Target, a bacterial response regulator (possibly a single domain of it): MKTSLRALLVEDSEDDAMLVVRQLRDSGYTVTWERVETAGTMRAALDRRTWDIVICDYQLPSFDGLAALRLLHEAGLDLPVIIVSGTIGEDIAVGAMKAGAHDYLMKGQLARLAPAVERELREAASRRERRLVG

Starting nanobody, numbered sequentially along the chain: QVQLQESGGGLVQAGGSLRLSCAASGTTSSINRMGWYRQAPGKERELVAGILSDGRTRYADSVKSRFTISRDNAKNTVYLQMNSLKPEDTAVYYCAARVLLPKQVIYWGQGTQVTVSS

Modelled complex:
């Protein structure tokens, strides 16, 4: 166990958030996390703490993953975003990726979450390295 | 590393004004946002006002129209002009600098007490 991870979870289900956290912990992350389910609480969390990644349910009653992407932009942040959905649909996946999500997963396929997180963290670090050099 | 030096706090009567200053030193070109937070006893630290490197500003609703954040880029200094102060504004005020590269970090000042007497 050697990798800490600060994960902001945009999710209205505490049980679903815990499944994500457990999957990441089982994969070797030391996870610091917070669950938010509204634009206001997400904005407050982004202001109060620093984060490595956002893991966001695509469809929430009052707040969706596209709104989460816009909040990150408004906050001046370039964090990796992985959308997780309980609904199967090509249009949903395409819409999320067109809106700027970095990856998309089904909630039934959380075994793929840790590899996706690792890849997106690596790509974010590569972007940071290029900006520092350039 | 970014170091922050705050000044300007103190005791003031309700309705009065204070101006807080925060000078940043160190690797200041990496700063993405500077701003002011406050923490009253028993409450979480909250963002009061912030200014992004591209000039966008943000204010807590409770201080809109009364507080103004500004920046002097030549001095790497931000100011918080606080007008029409209320007892509810009493708190320790912290300057903060957010750096996004190489990783996201918030650097904090040591804090300055602002006390508004009724």
């Amino acid at each position: 166990m050697k990798t800490s991870l600060r994960a902001l979870l945009v999710e209205d289900s505490e049980d679903d958030a815990m499944l994500v956290v457990r999957q990441l912990r089982d994969s070797g992350y030391t996870v610091t996390w917070e669950r938010v389910e509204t634009a206001g609480t997400m904005r407050a969390a982004l202001d109060r703490r620093t984060w490595d990644i956002v893991i966001c349910d695509y469809q929430l009653p009052s707040f969706d993953g596209l709104a989460a992407l816009r909040l990150l932009h408004e906050a001046g942040l370039d964090l990796p975003v992985i959308i997780v959905s309980g609904t199967i649909g090509e249009d949903i996946a395409v819409g999320a990726m067109k809106a700027g999500a970095h990856d998309y997963l089904m909630k039934g396929q959380l075994a793929r979450l840790a590899p996706a997180v690792e890849r997106e963290l690596r790509e974010a670090a590569s972007r940071r390295e290029r900006r520092l050099v350039g | 590393q970014v170091q922050l030096q705050e000044s300007g706090g103190g005791l003031v009567q309700a309705g009065g004004s204070l101006r807080l200053s925060c000078a940043a030193s160190g690797t200041t070109s990496s700063i993405n946002r500077m701003g002011w937070y406050r923490q009253a006893p028993g409450k979480e630290r909250e963002l009061v006002a912030g200014i992004l490197s591209d000039g966008r500003t943000r204010y807590a609703d409770s201080v809109k129209s009364r507080f103004t954040i500004s920046r002097d880029n030549a001095k790497n200094t931000v100011y918080l002009q606080m007008n029409s102060l209320k007892p509810e504004d009493t708190a320790v005020y912290y300057c903060a600098a957010r750096v996004l590269l190489p990783k996201q970090v918030i650097y904090w000042g040591q804090g300055t007490q602002v006390t508004v007497s009724s």

All structures and outcomes here are computed predictions, and none has been tested by experiment.

## Round 1: L52H

With L52H in CDR2, the modelled interface deteriorates sharply against the starting design, which serves as the first reference. L52 only grazes target E74 and A75, yet the histidine variant cannot be placed on the target with confidence. A polar ring may suit this spot poorly, but such light contact does not explain so large a loss.

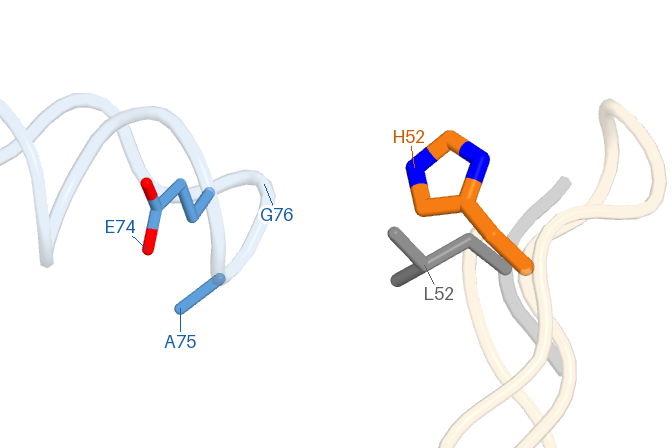
L52H overlaid on the reference pose near target E74, A75 and G76, with the old side chain gray, the new one orange and target residues blue. In every panel, a dashed line is a polar contact in that particular model; only those that persist from model to model count as bonds in the text.

## Round 2: R98S

The CDR3 substitution R98S makes the modelled interface deteriorate severely. R98 hydrogen-bonds to the backbone of target A75 and lies against L77. Serine is probably too short to do either, and no reliable binding mode emerges.

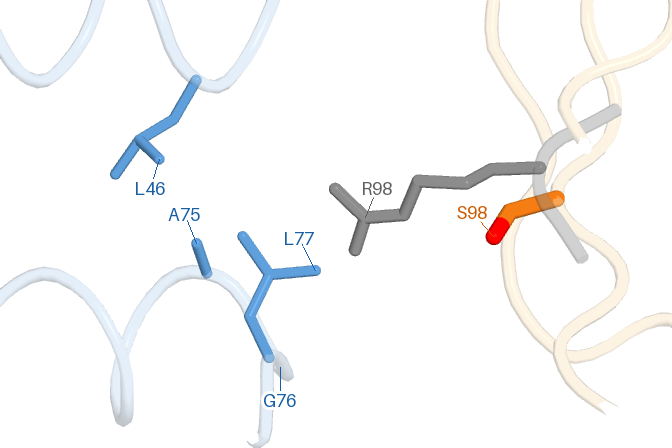
R98S overlaid on the reference pose, with target L46, A75, G76 and L77.

## Round 3: R56Y

R56Y, in CDR2, brings a large deterioration of the modelled interface. The arginine donates a hydrogen bond to the backbone of target E74, whereas the variant has no dependable placement. A rigid tyrosine may be unable to reach the backbone as the flexible arginine does.

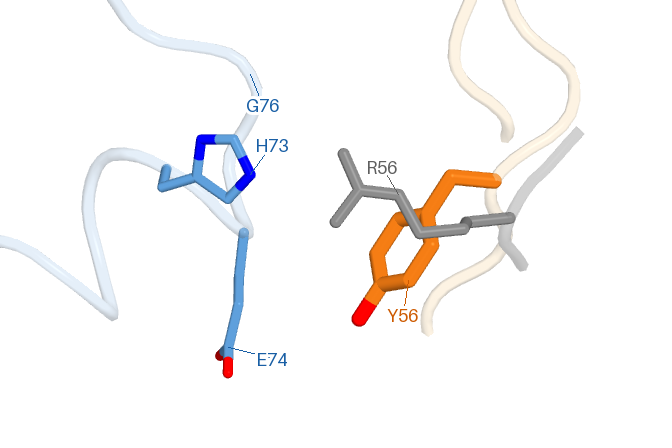
R56Y beside target H73, E74 and G76.

## Round 4: R58N

The modelled interface deteriorates greatly with R58N in CDR2. R58 forms a salt bridge with target D47 and rests against target R43, despite their like charges. The variant's position is uncertain, plausibly because asparagine offers neither the charge nor the bulk to engage this patch.

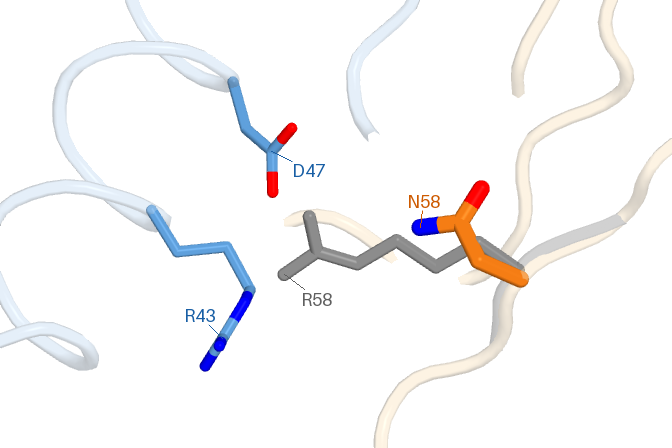
R58N overlaid on the reference pose, with target R43 and D47.

## Round 5: R33N+Q104L

Combining R33N in CDR1 with Q104L in CDR3 causes the modelled interface to deteriorate steeply. In the reference, R33 pairs with the negative charge of target D47, while Q104 lies against target T50 and hydrogen-bonds to the W51 backbone. Asparagine is uncharged and a leucine side chain cannot form hydrogen bonds, so either substitution could explain why no convincing complex is predicted.

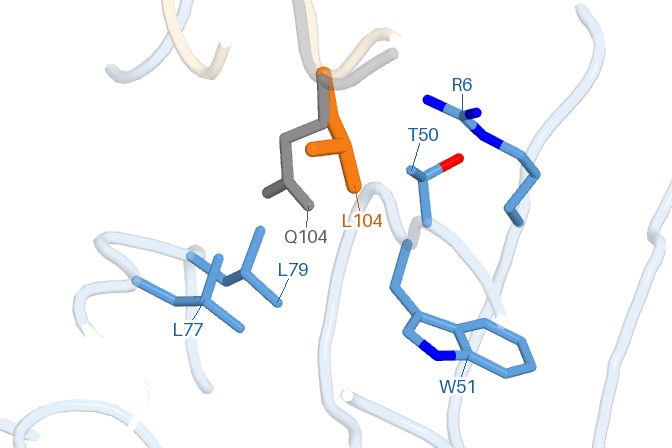
Q104L overlaid on the reference pose, with target R6, T50, W51, L77 and L79.

## Round 6: S30G

S30G in CDR1 improves the modelled interface, and this variant becomes the reference. S30 has no persistent target contact, while G30 brushes target L132. Elsewhere, the backbone of binder P102 loses its hydrogen bond to target R128. Glycine may let the loop settle differently, but the contacts alone do not explain the gain.

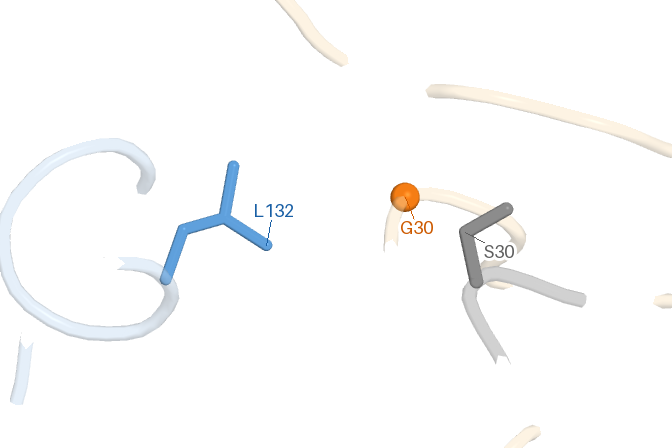
S30G beside target L132.

## Round 7: L101T+K103T

Under the CDR3 pair L101T+K103T, the modelled interface deteriorates heavily. In the reference, L101 sits against target helix residues A125, R128 and L132, and K103 makes hydrogen bonds to target S4 and a salt bridge with D52. Threonine is less hydrophobic than leucine and lacks lysine's reach and charge. The variant cannot be positioned reliably, and the two effects cannot be separated.

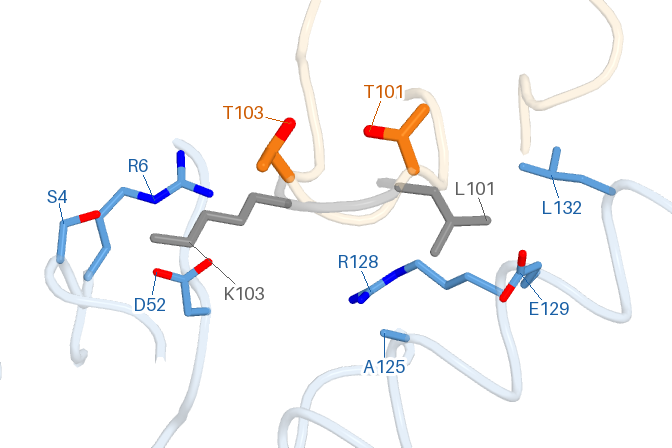
L101T+K103T with target S4, D52, A125, R128 and L132 among the surrounding residues.

## Round 8: P102L

P102L in CDR3 produces a severe deterioration of the modelled interface. Proline makes only marginal contact with target R128, yet its replacement leaves the binding mode unresolved. Its ring restricts the backbone and may hold the neighbouring binder residues 101 and 103 toward the target.

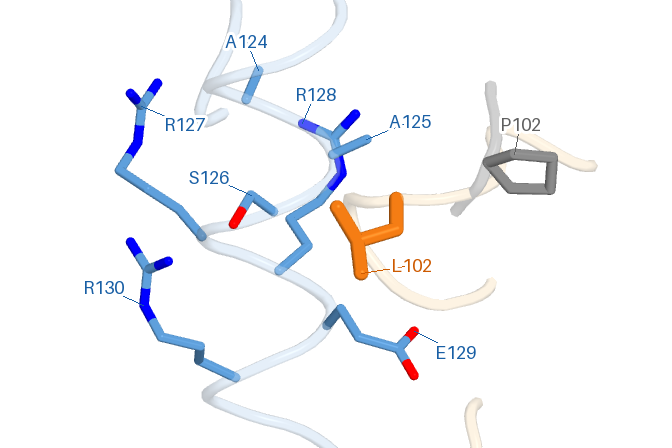
P102L overlaid on the reference pose, with target residues A124 to R130.

## Round 9: K103R+V105Y

The modelled interface improves with K103R+V105Y in CDR3, and both substitutions are carried forward. R103 keeps the salt bridge with target D52, although in this model it lacks lysine's hydrogen bonds to S4 and approaches the like-charged target R6. Y105, like the valine before it, only skims target T50. The contacts offer no clear reason for the gain, and neither substitution can be credited alone.

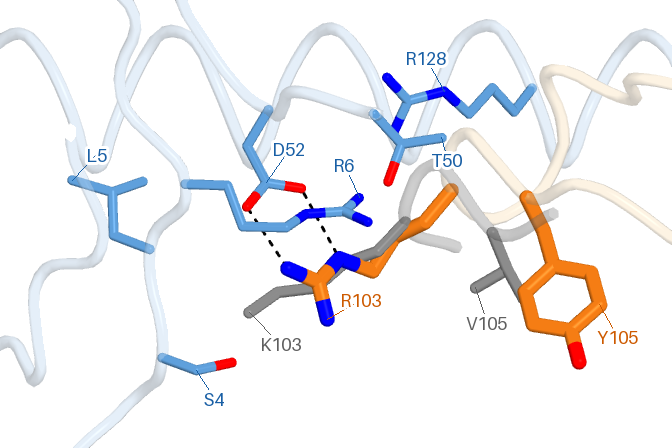
K103R+V105Y with target S4, L5, R6, T50, D52 and R128.

## Round 10: R103L

After R103L in CDR3, the modelled interface deteriorates sharply. Leucine removes the possible repulsion from target R6 but also the salt bridge with D52, and no trustworthy pose remains. This suggests that pairing with D52 outweighs the cost of the nearby positive charge.

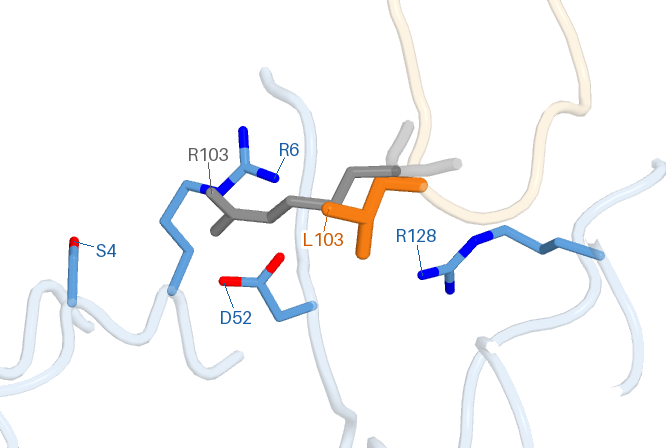
R103L with target S4, R6, D52 and R128.

## Round 11: R33T+R56N

R33T+R56N, spanning CDR1 and CDR2, makes the modelled interface deteriorate greatly. T33 trades the salt bridge with target D47 for a faint contact with A75. N56 has no lasting target contact, whereas R56 in this reference hydrogen-bonds to the backbone of target H73. Binder R98 also shifts its hydrogen bond from the backbone of target A75 to that of L46. Both shorter, neutral side chains appear to give up useful anchors, in unknown shares.

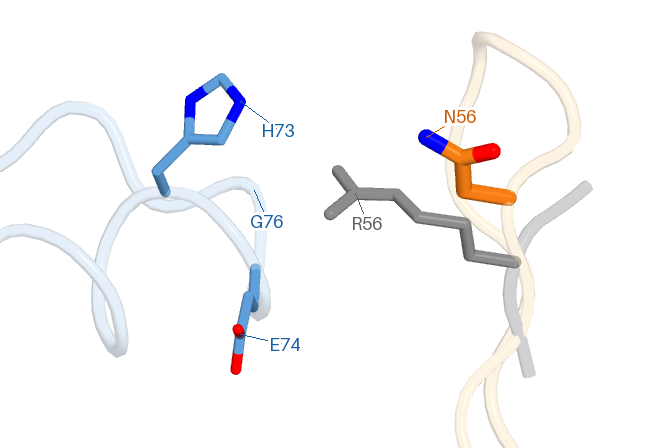
R56N beside target H73, E74 and G76.

## Round 12: R58W

R58W in CDR2 leaves the modelled interface essentially unchanged, so the reference keeps R58. Tryptophan gives up the salt bridge with target D47 and a hydrogen bond to the E74 backbone. In return, it covers target R43, D47, E74 and A75, hydrogen-bonds to D47 and removes the like charge beside R43.

The backbone of binder Y59 also gains a hydrogen bond to target R43, and binder R98 bonds to the backbones of target L46 and D47 instead of A75. A broad ring bearing a hydrogen-bond donor apparently compensates for the lost charge, as the small asparagine does not.

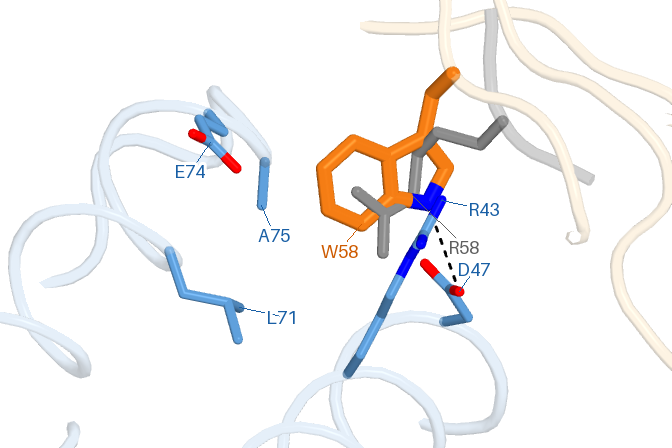
R58W with target R43, D47, L71, E74 and A75.

## Round 13: L101V

With L101V in CDR3, the modelled interface improves, and the substitution enters the reference. Valine rests against target R128 and L132 just as leucine does. The smaller, beta-branched side chain may fit the helix better or steady the loop, but the unchanged contacts leave the cause open.

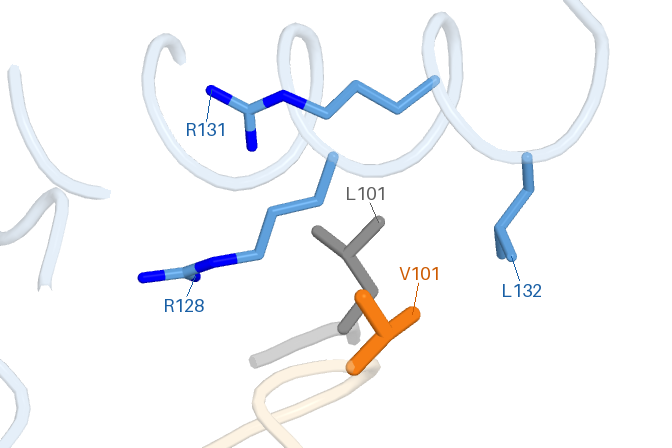
L101V beside target R128, R131 and L132.

## Round 14: R56A+R103K

A large deterioration of the modelled interface follows R56A+R103K, in CDR2 and CDR3. Alanine cannot supply the hydrogen bond from R56 to the backbone of target H73. R103 now bonds to target S4 as well as pairing with D52, and lysine serves both roles in an earlier reference. R56A is therefore the likelier reason that the variant lacks a well-defined pose, although it is not tested alone.

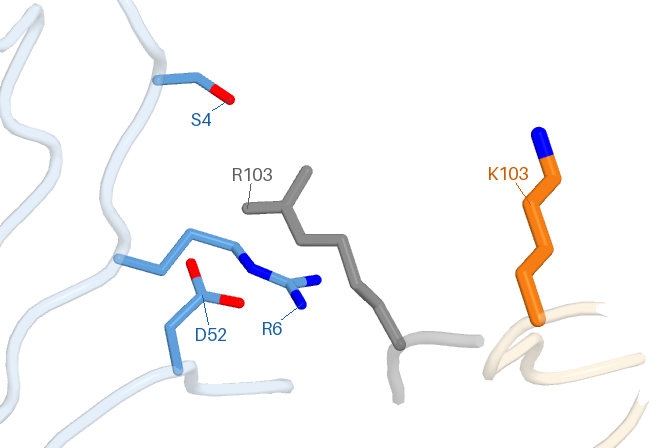
R103K overlaid on the reference pose, with target S4, R6 and D52.

## Round 15: R33D+Q104T

The modelled interface deteriorates severely with R33D+Q104T, in CDR1 and CDR3. Aspartate would face target D47 with a like charge where R33 forms a salt bridge. Q104 contacts target T50, hydrogen-bonds to the W51 backbone and uses its own backbone to bond to target R6, an arrangement that the shorter threonine may not sustain. Either substitution could underlie the variant's uncertain placement.

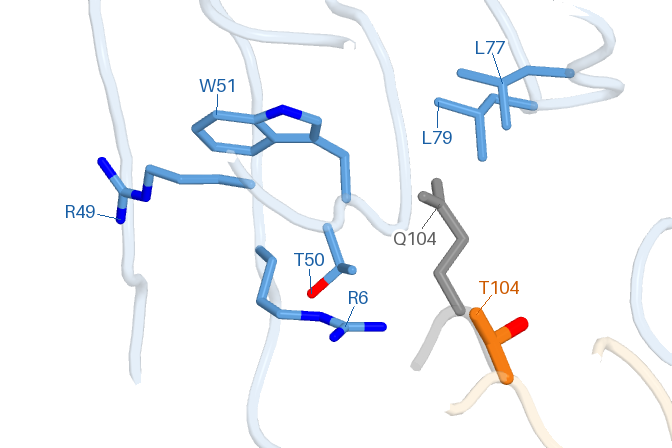
Q104T overlaid on the reference pose, with target R6, R49, T50, W51, L77 and L79.

## Round 16: R56Y

Repeated on the current reference, the CDR2 substitution R56Y makes the modelled interface deteriorate, though less than in round 3. Tyrosine loses the hydrogen bond to the backbone of target H73 and only grazes E74. Binder R58 gains contact with target R43, but binder R33 loses its salt bridge with target D47, suggesting that the disturbance spreads to CDR1.

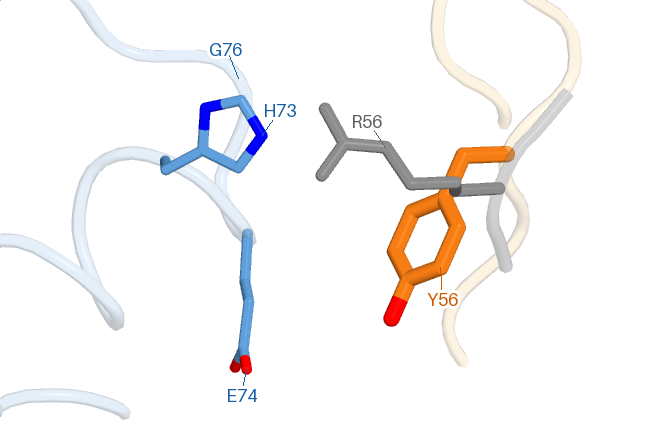
R56Y with target H73, E74 and G76.

## Resulting design

The best design is the round 13 variant, S30G+L101V+K103R+V105Y. Its modelled interface is greatly improved over the start and is predicted with moderate confidence.

Final sequence: QVQLQESGGGLVQAGGSLRLSCAASGTTSGINRMGWYRQAPGKERELVAGILSDGRTRYADSVKSRFTISRDNAKNTVYLQMNSLKPEDTAVYYCAARVLVPRQYIYWGQGTQVTVSS

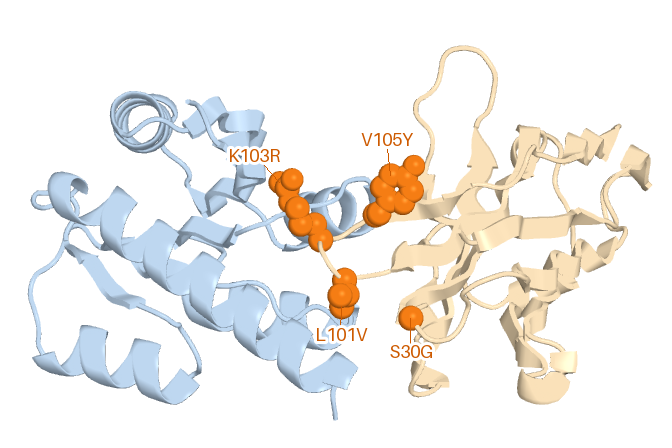
The whole final complex, with the target pale blue, the binder pale orange and the side chains that differ from the start as orange spheres.

## What the target favors

The predictions favor positive charges facing two target aspartates: binder R33 and R58 at D47, and binder R103 at D52. Lysine at 103 also makes the salt bridge, while tryptophan serves about as well as arginine at 58. Long hydrogen-bond donors are favored for reaching the target's backbone, with binder R56 at H73 or E74, R98 at A75 and Q104 at W51. The evidence for positions 33 and 104 comes from their contacts and from paired substitutions. Binder N32, Y37, L47 and I106 also contact the target but are never varied.

Around these polar anchors, the models prefer leucine at binder position 52, beside target A75 and G76, and a compact hydrophobic valine at 101, against target R128 and L132. Glycine at 30 and proline at 102 are favored, perhaps for loop shape, while Y105 is supported only together with R103. The predictions argue against shortening the binder's arginines to small neutral or acidic residues, and against histidine at 52, tyrosine at 56 and leucine at 102 or 103.